Nanobody mutations at the surface of a RelE/ParE family toxin

The starting design was a 119-residue nanobody that met its target, a type II toxin-antitoxin system RelE/ParE family toxin, with all three CDR loops and part of its framework.

Target: MLIHKRAYEFLKDLKSEEKQRIVDKLKQLEDFPAVRLDIVKIAGETDTFRLRIGNYRALFKVYEQEKIIVIVKIDIRKRIYQ

Starting nanobody: QLQLVESGGGLVQPGGSLRLSCEASGFTFSDYMDYWYRQAPGKQRELVAFIYDDGYTNYADSVKGRFTISRDNAKNTVYLQMNSLRPEDTAIYYCAKLPSSDSSVELYWGKGTPVTVSS

Structure prediction before any mutation:
Amino acid sequence: MLIHKRAYEFLKDLKSEEKQRIVDKLKQLEDFPAVRLDIVKIAGETDTFRLRIGNYRALFKVYEQEKIIVIVKIDIRKRIYQ
Amino acid sequence: QLQLVESGGGLVQPGGSLRLSCEASGFTFSDYMDYWYRQAPGKQRELVAFIYDDGYTNYADSVKGRFTISRDNAKNTVYLQMNSLRPEDTAIYYCAKLPSSDSSVELYWGKGTPVTVSS
């Protein structure tokens, strides 16, 4: 599993407890697609998916022939009415 | 055409050293991040080290202190210096490149170079 710089930097700025929760969920992606995670496929993008982790979302791309997952971006869900 | 070719693998005794090279053609190095990963027989792929476009480096705990990733932009080459090699370092080693841009994710990777650490 490869991590993009912007996703890596997002994780570095998080508190240890939140970072650990996200990292644990990301490690479970190594078994994709055989996982029990909150994942949706992104329409219009090749092999691109979104994982929900509490208030956070991780965008990832799968290279099935090479069995590589790239963590593209991690962000926080926007708050309703803000 | 964008191509990555790994070299420098081989058979080495425990405690020995190897230097892997990842030579790129058709790339502008300042626009990419570089990764080394490995896969041992019967195991999942493991990220070994990376170097970002700004020069930031990071290592897997299993290799920290023994391996060093570096880049020579003039030669379009990324290196992995592997010291104090152990039998558990036996794997096929691959390099990969990922664009640093915000909106493009095009992963480029090589065919791998085998490394065997055995007495």

All structures and binding outcomes here were computed, and none has been tested experimentally. Numbering runs sequentially along each chain, without an antibody scheme, and all mutations are in the nanobody.

CDR1 and CDR2 covered the toxin's N-terminal loop and the adjoining helix. Binder Tyr52 lay against target His4, Lys5 and Tyr8, while binder Asp53 and Asp54 formed salt bridges to that lysine. CDR3 reached from target His4 and Arg6 across the strands bearing Lys61, Tyr63, Ile68, Val70 and Val72, and the framework added contacts around target Glu66 and Ile68. Each step began from the best design so far, called the template.

1. Against this target, the p.Phe50Trp, p.Asp54Glu variant was predicted to be a worse binder than the template. In CDR2, Phe50 had rested on target Tyr8, and Asp54 had paired with target Lys5 near the like-charged Glu9. Both replacements kept the chemistry and added size, but the variant could not be placed reliably, leaving the cause open. Neither was kept.

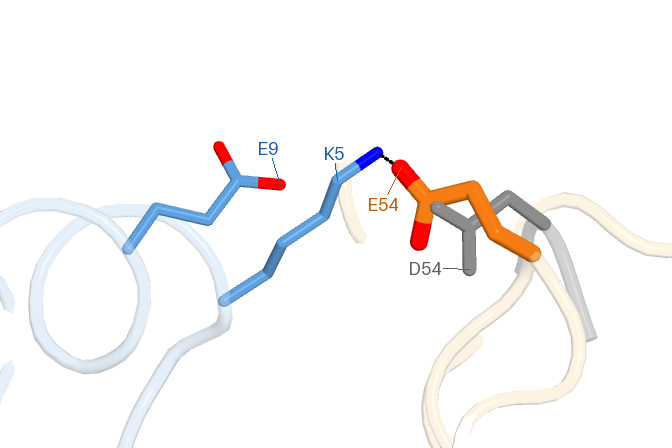
The p.Asp54Glu site, with the old side chain gray, the new one orange, and target Lys5 and Glu9 blue. Dashes in these pictures mark polar contacts in a single prediction; a bond that most other predictions lack is treated as absent in the text.

2. The takeaway for p.Phe50Met, p.Ala96Leu and p.Pro99Thr was that predicted binding held about steady. Met50 gave up the contact with target Tyr8. In CDR3, Leu96 only grazed target Leu2 and Ile68, and Thr99 kept the backbone hydrogen bond to target His4. Binder Tyr37 gained contact with target Leu2, while binder Leu107 and Trp109 lost some of theirs. Gains and losses may have cancelled, and the template stayed.

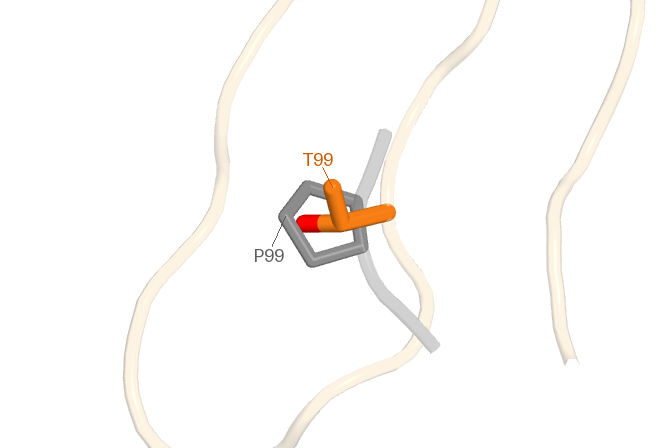
The p.Pro99Thr site, with no target residue near enough to draw.

3. Together, p.Tyr35Met and p.Pro99Thr seemed to help modelled binding. In CDR1, Met35 still touched target Leu2 but lacked tyrosine's hydrogen bond to the target Ile3 backbone, and Thr99 let go of target His4. Binder Ser100 now hydrogen-bonded to that histidine and framework Gln44 met target Lys67, although binder Met33 and Arg45 lost contacts. The interface apparently resettled, and this step alone could not apportion credit. The pair entered the template.

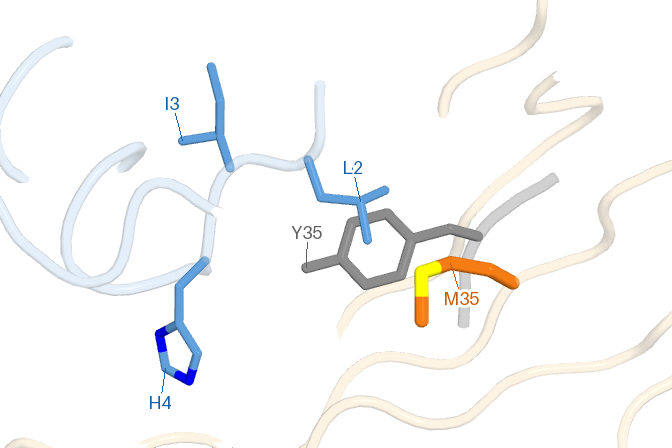
The p.Tyr35Met site with target Leu2, Ile3 and His4.

4. The mutation p.Tyr52His rendered the nanobody a far weaker predicted binder. Tyr52 in CDR2 had hydrogen-bonded to the target Ile3 backbone while lying against His4, Lys5 and Tyr8. No convincing complex emerged with histidine, whose shorter, more polar ring probably could not do both jobs. Tyrosine stayed.

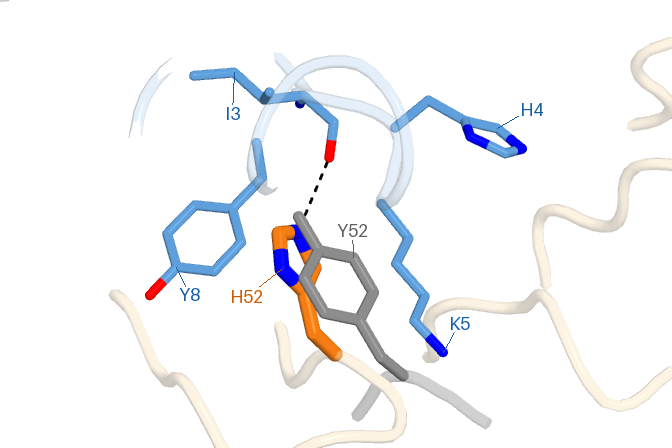
The p.Tyr52His site with target Ile3, His4, Lys5 and Tyr8.

5. Following p.Ser103Asn, the complex was predicted to be more stable. Ser103 in CDR3 had only brushed target Arg6, Leu59, Val72 and Lys73, whereas asparagine hydrogen-bonded to Lys73. Its longer side chain plausibly brought an acceptor within reach of the lysine's amino group. Asn103 was carried forward.

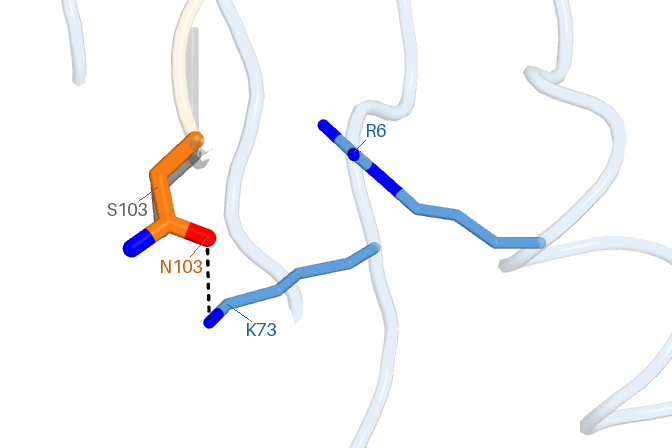
The p.Ser103Asn site with target Arg6 and Lys73.

6. The p.Leu98Tyr, p.Ser100Ala variant was computed to bind the toxin far worse than the template. In CDR3, Leu98 had sat on target Val70 and Ser100 against target His4. Tyrosine may have crowded an aliphatic contact, and alanine removed a hydroxyl, but without a dependable structure or separate variants neither could be singled out. Both were dropped.

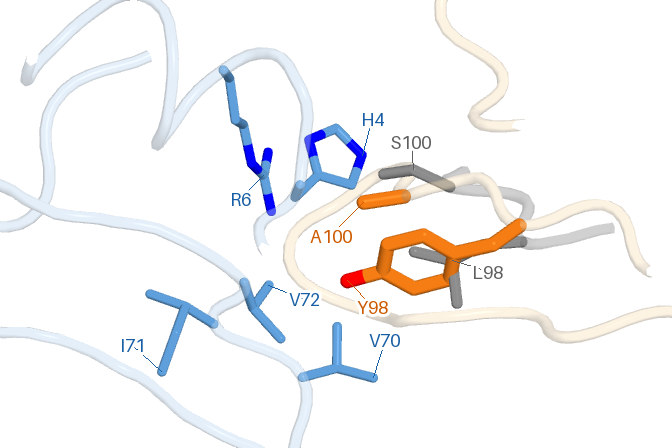
The p.Leu98Tyr and p.Ser100Ala sites with target His4, Arg6, Val70, Ile71 and Val72.

7. For p.Tyr56Met, p.Ser101Tyr and p.Asp102Gly, the upshot was that predicted binding improved. Met56 in CDR2 stayed against target Tyr8, without tyrosine's hydrogen bond. In CDR3, position 101 made no lasting contact before or after, Gly102 preserved the backbone hydrogen bond to target Arg6, and Ser100 lost its packing against target His4. These contacts did not explain the gain. All three mutations joined the template.

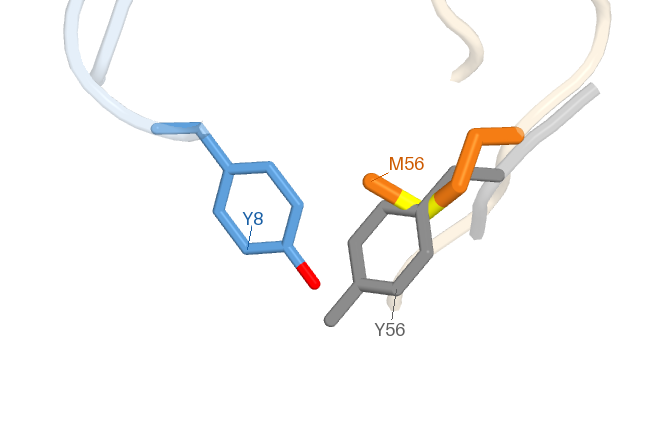
The p.Tyr56Met site with target Tyr8.

8. The mutation p.Tyr52Val appeared to hurt modelled binding severely. Valine offered neither a hydroxyl for the target Ile3 backbone nor a broad ring for His4, Lys5 and Tyr8, and the nanobody found no well-defined position. Together with the histidine result, this suggested that the site needed tyrosine's reach and shape. The template was unchanged.

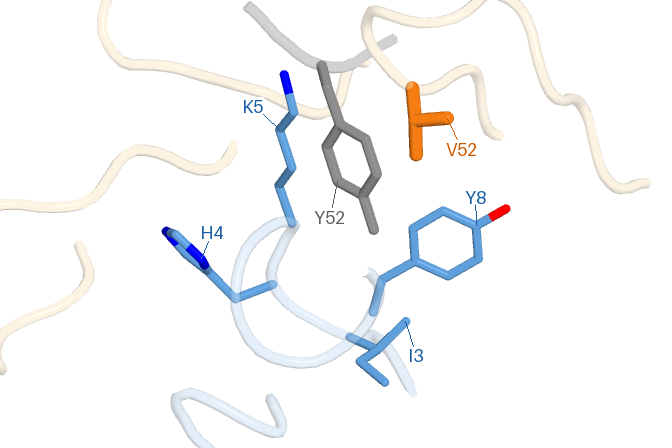
The p.Tyr52Val site with target Ile3, His4, Lys5 and Tyr8.

9. The reversion p.Met35Tyr made the nanobody a weaker predicted binder. Tyrosine kept the contact with target Leu2 and recovered its hydrogen bond to the Ile3 backbone, and binder Phe50 regained target Tyr8. However, binder Met33 moved from target Leu2 to His4 and Lys5, binder Val105 lost a backbone hydrogen bond to target Tyr63, and framework Trp109 left target Ile68. Flexible methionine perhaps allowed better seating overall, and it was retained.

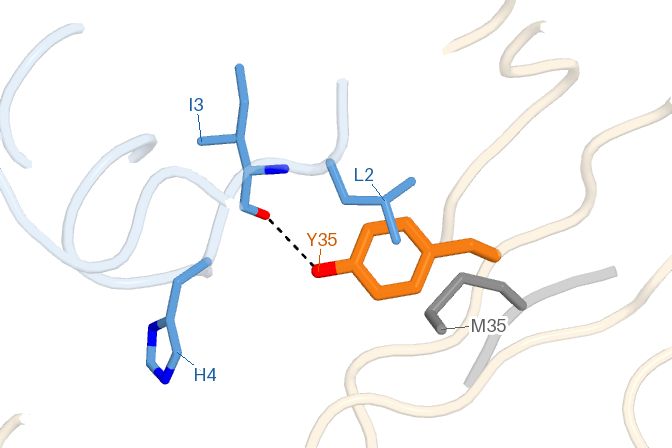
The p.Met35Tyr site with target Leu2, Ile3 and His4.

10. After p.Leu107Phe, the complex was expected to be far less stable. Leu107 in CDR3 had nestled against target Tyr63 and Ile68, with its backbone hydrogen-bonded to Tyr63. A larger, rigid ring may not have fitted there, though the variant gave no trustworthy arrangement to inspect. Leucine remained.

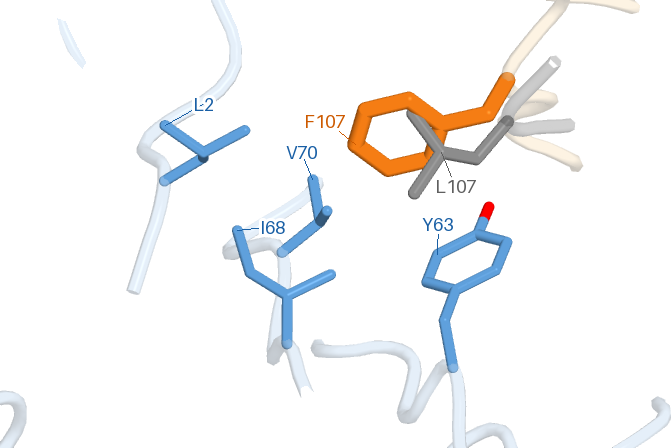
The p.Leu107Phe site with target Leu2, Tyr63, Ile68 and Val70.

11. With p.Met33Phe, p.Met56Tyr and p.Asn103Asp, the variant was predicted to be a far worse binder than the template. Met33 in CDR1 had touched target Leu2, Met56 had touched target Tyr8, and Asn103 by now lay against target Leu59. Added bulk or a charge beside leucine could have been responsible, but the binding mode was unresolved. None was adopted.

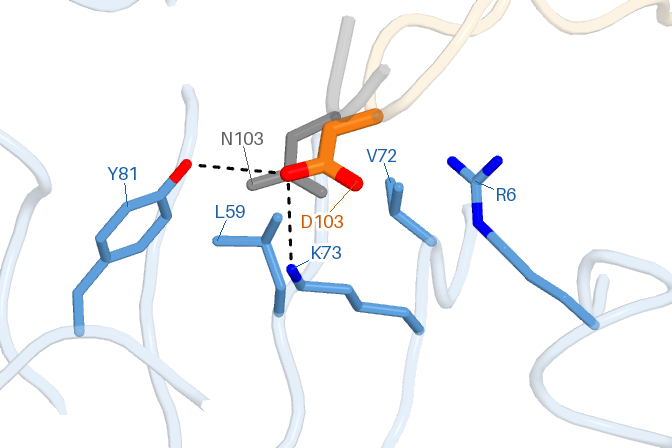
The p.Asn103Asp site with target Arg6, Leu59, Val72, Lys73 and Tyr81.

12. The message from p.Asp31Leu was that computed binding deteriorated sharply. Asp31 in CDR1 had hydrogen-bonded to target His4, whereas leucine found no stable partner. Binder Ser100 gained packing against that histidine, which apparently could not make up for replacing a hydrogen-bond acceptor with a hydrocarbon. Aspartate was kept.

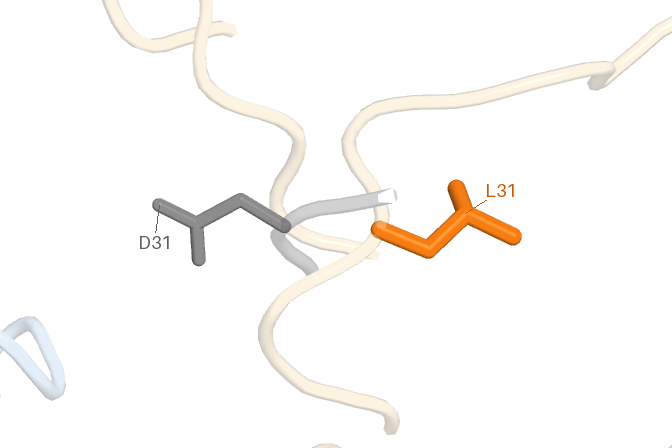
The p.Asp31Leu site, with the old binder laid onto the new pose and no target residue near enough to draw.

13. In the model, p.Leu107Val seemed to harm binding greatly. No reliable complex formed, and the shorter, beta-branched valine may have fallen short of target Tyr63 and Ile68 or disturbed the backbone hydrogen bond. Since phenylalanine had also fared badly, shape seemed to matter beyond hydrophobicity. The template stood.

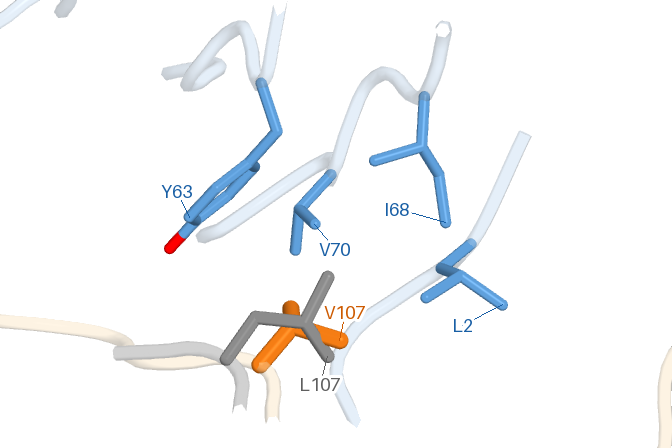
The p.Leu107Val site with target Leu2, Tyr63, Ile68 and Val70.

14. The pair p.Asp53Gly and p.Gly102Ala left the nanobody with far lower predicted affinity. The first removed the CDR2 carboxylate paired with target Lys5, and the second added a methyl where the CDR3 backbone bonded to target Arg6. Lost attraction or a restricted loop could each explain it, and the variant's placement was too uncertain to decide. Both were discarded.

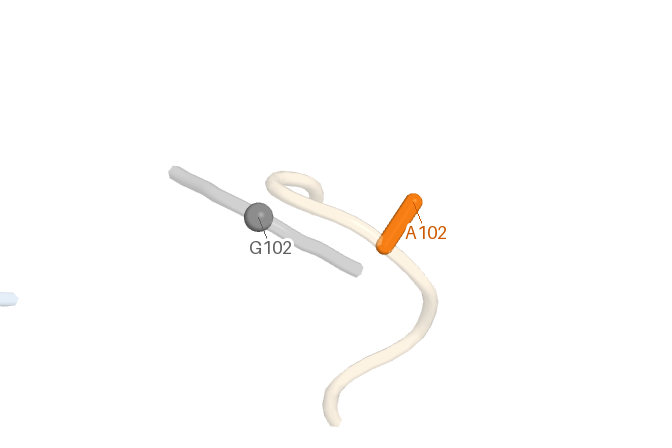
The p.Gly102Ala site, with no target residue near enough to draw.

15. Following p.Met33Leu, p.Tyr52Met and p.Ser100His, the modelled complex was far less stable. Binder Met33 had contacted target Leu2, Ser100 had hydrogen-bonded to target His4, and Tyr52 had spanned the target's loop and helix. No clear geometry emerged. Losing Tyr52 was a likely contributor given steps 4 and 8, though it was not isolated here. Nothing was carried forward.

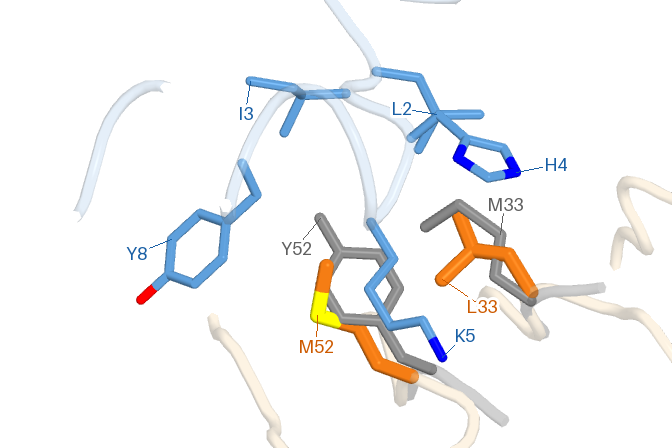
The p.Tyr52Met and p.Met33Leu sites, with the variant laid onto the earlier design's pose beside target Leu2, Ile3, His4, Lys5 and Tyr8.

16. Toward the toxin, the p.Asp54Phe, p.Ser104Tyr variant was predicted to be a far worse binder than the template. Phe54 removed the like charge near target Glu9 and lay against Lys5 and Tyr8. In CDR3, Tyr104 pressed on target Glu45, which serine had only skimmed. Binder Leu47 replaced Met33 on target Leu2, binder Tyr52 lost target His4, and binder Glu106 lost its salt bridge to target Lys61. The new rings may have displaced more useful contacts, and neither was kept.

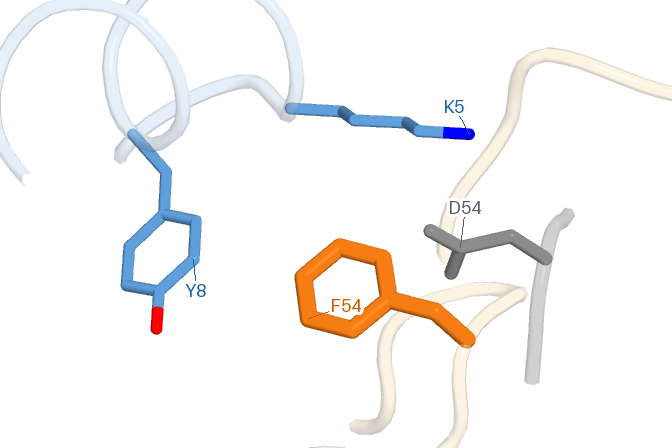
The p.Asp54Phe site with target Lys5 and Tyr8.

The best design was the template from step 7, carrying p.Tyr35Met, p.Tyr56Met, p.Pro99Thr, p.Ser101Tyr, p.Asp102Gly and p.Ser103Asn. It was predicted to bind far better than the start, with moderate confidence in its interface.

Final nanobody: QLQLVESGGGLVQPGGSLRLSCEASGFTFSDYMDMWYRQAPGKQRELVAFIYDDGMTNYADSVKGRFTISRDNAKNTVYLQMNSLRPEDTAIYYCAKLTSYGNSVELYWGKGTPVTVSS

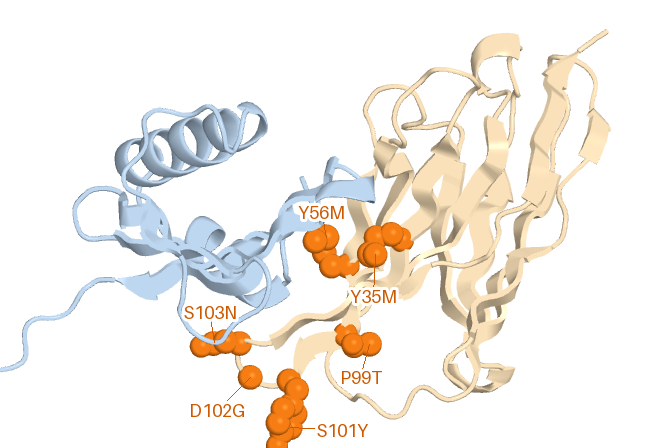
The whole final complex, with the target pale blue, the binder pale orange, and side chains that differ from the start as orange spheres.

The predictions most clearly favored tyrosine at binder position 52, spanning the toxin's N-terminal loop and helix, and leucine at 107, fitted against target Tyr63 and Ile68. They also preferred methionine to tyrosine at 35 beside target Leu2, hydrogen-bonding aspartate to leucine at 31 beside target His4, and asparagine to serine at 103. Support for acidic Asp53, aliphatic Leu98, flexible Met56 and small Ser100 and Gly102 was weaker, coming only from combined mutations. The models disfavored shrinking residue 52, resizing residue 107, and adding aromatic rings at 54 and 104 together. An extra hydrogen bond or packing contact did not improve predicted binding in steps 9 and 16, where the rest of the interface shifted with it.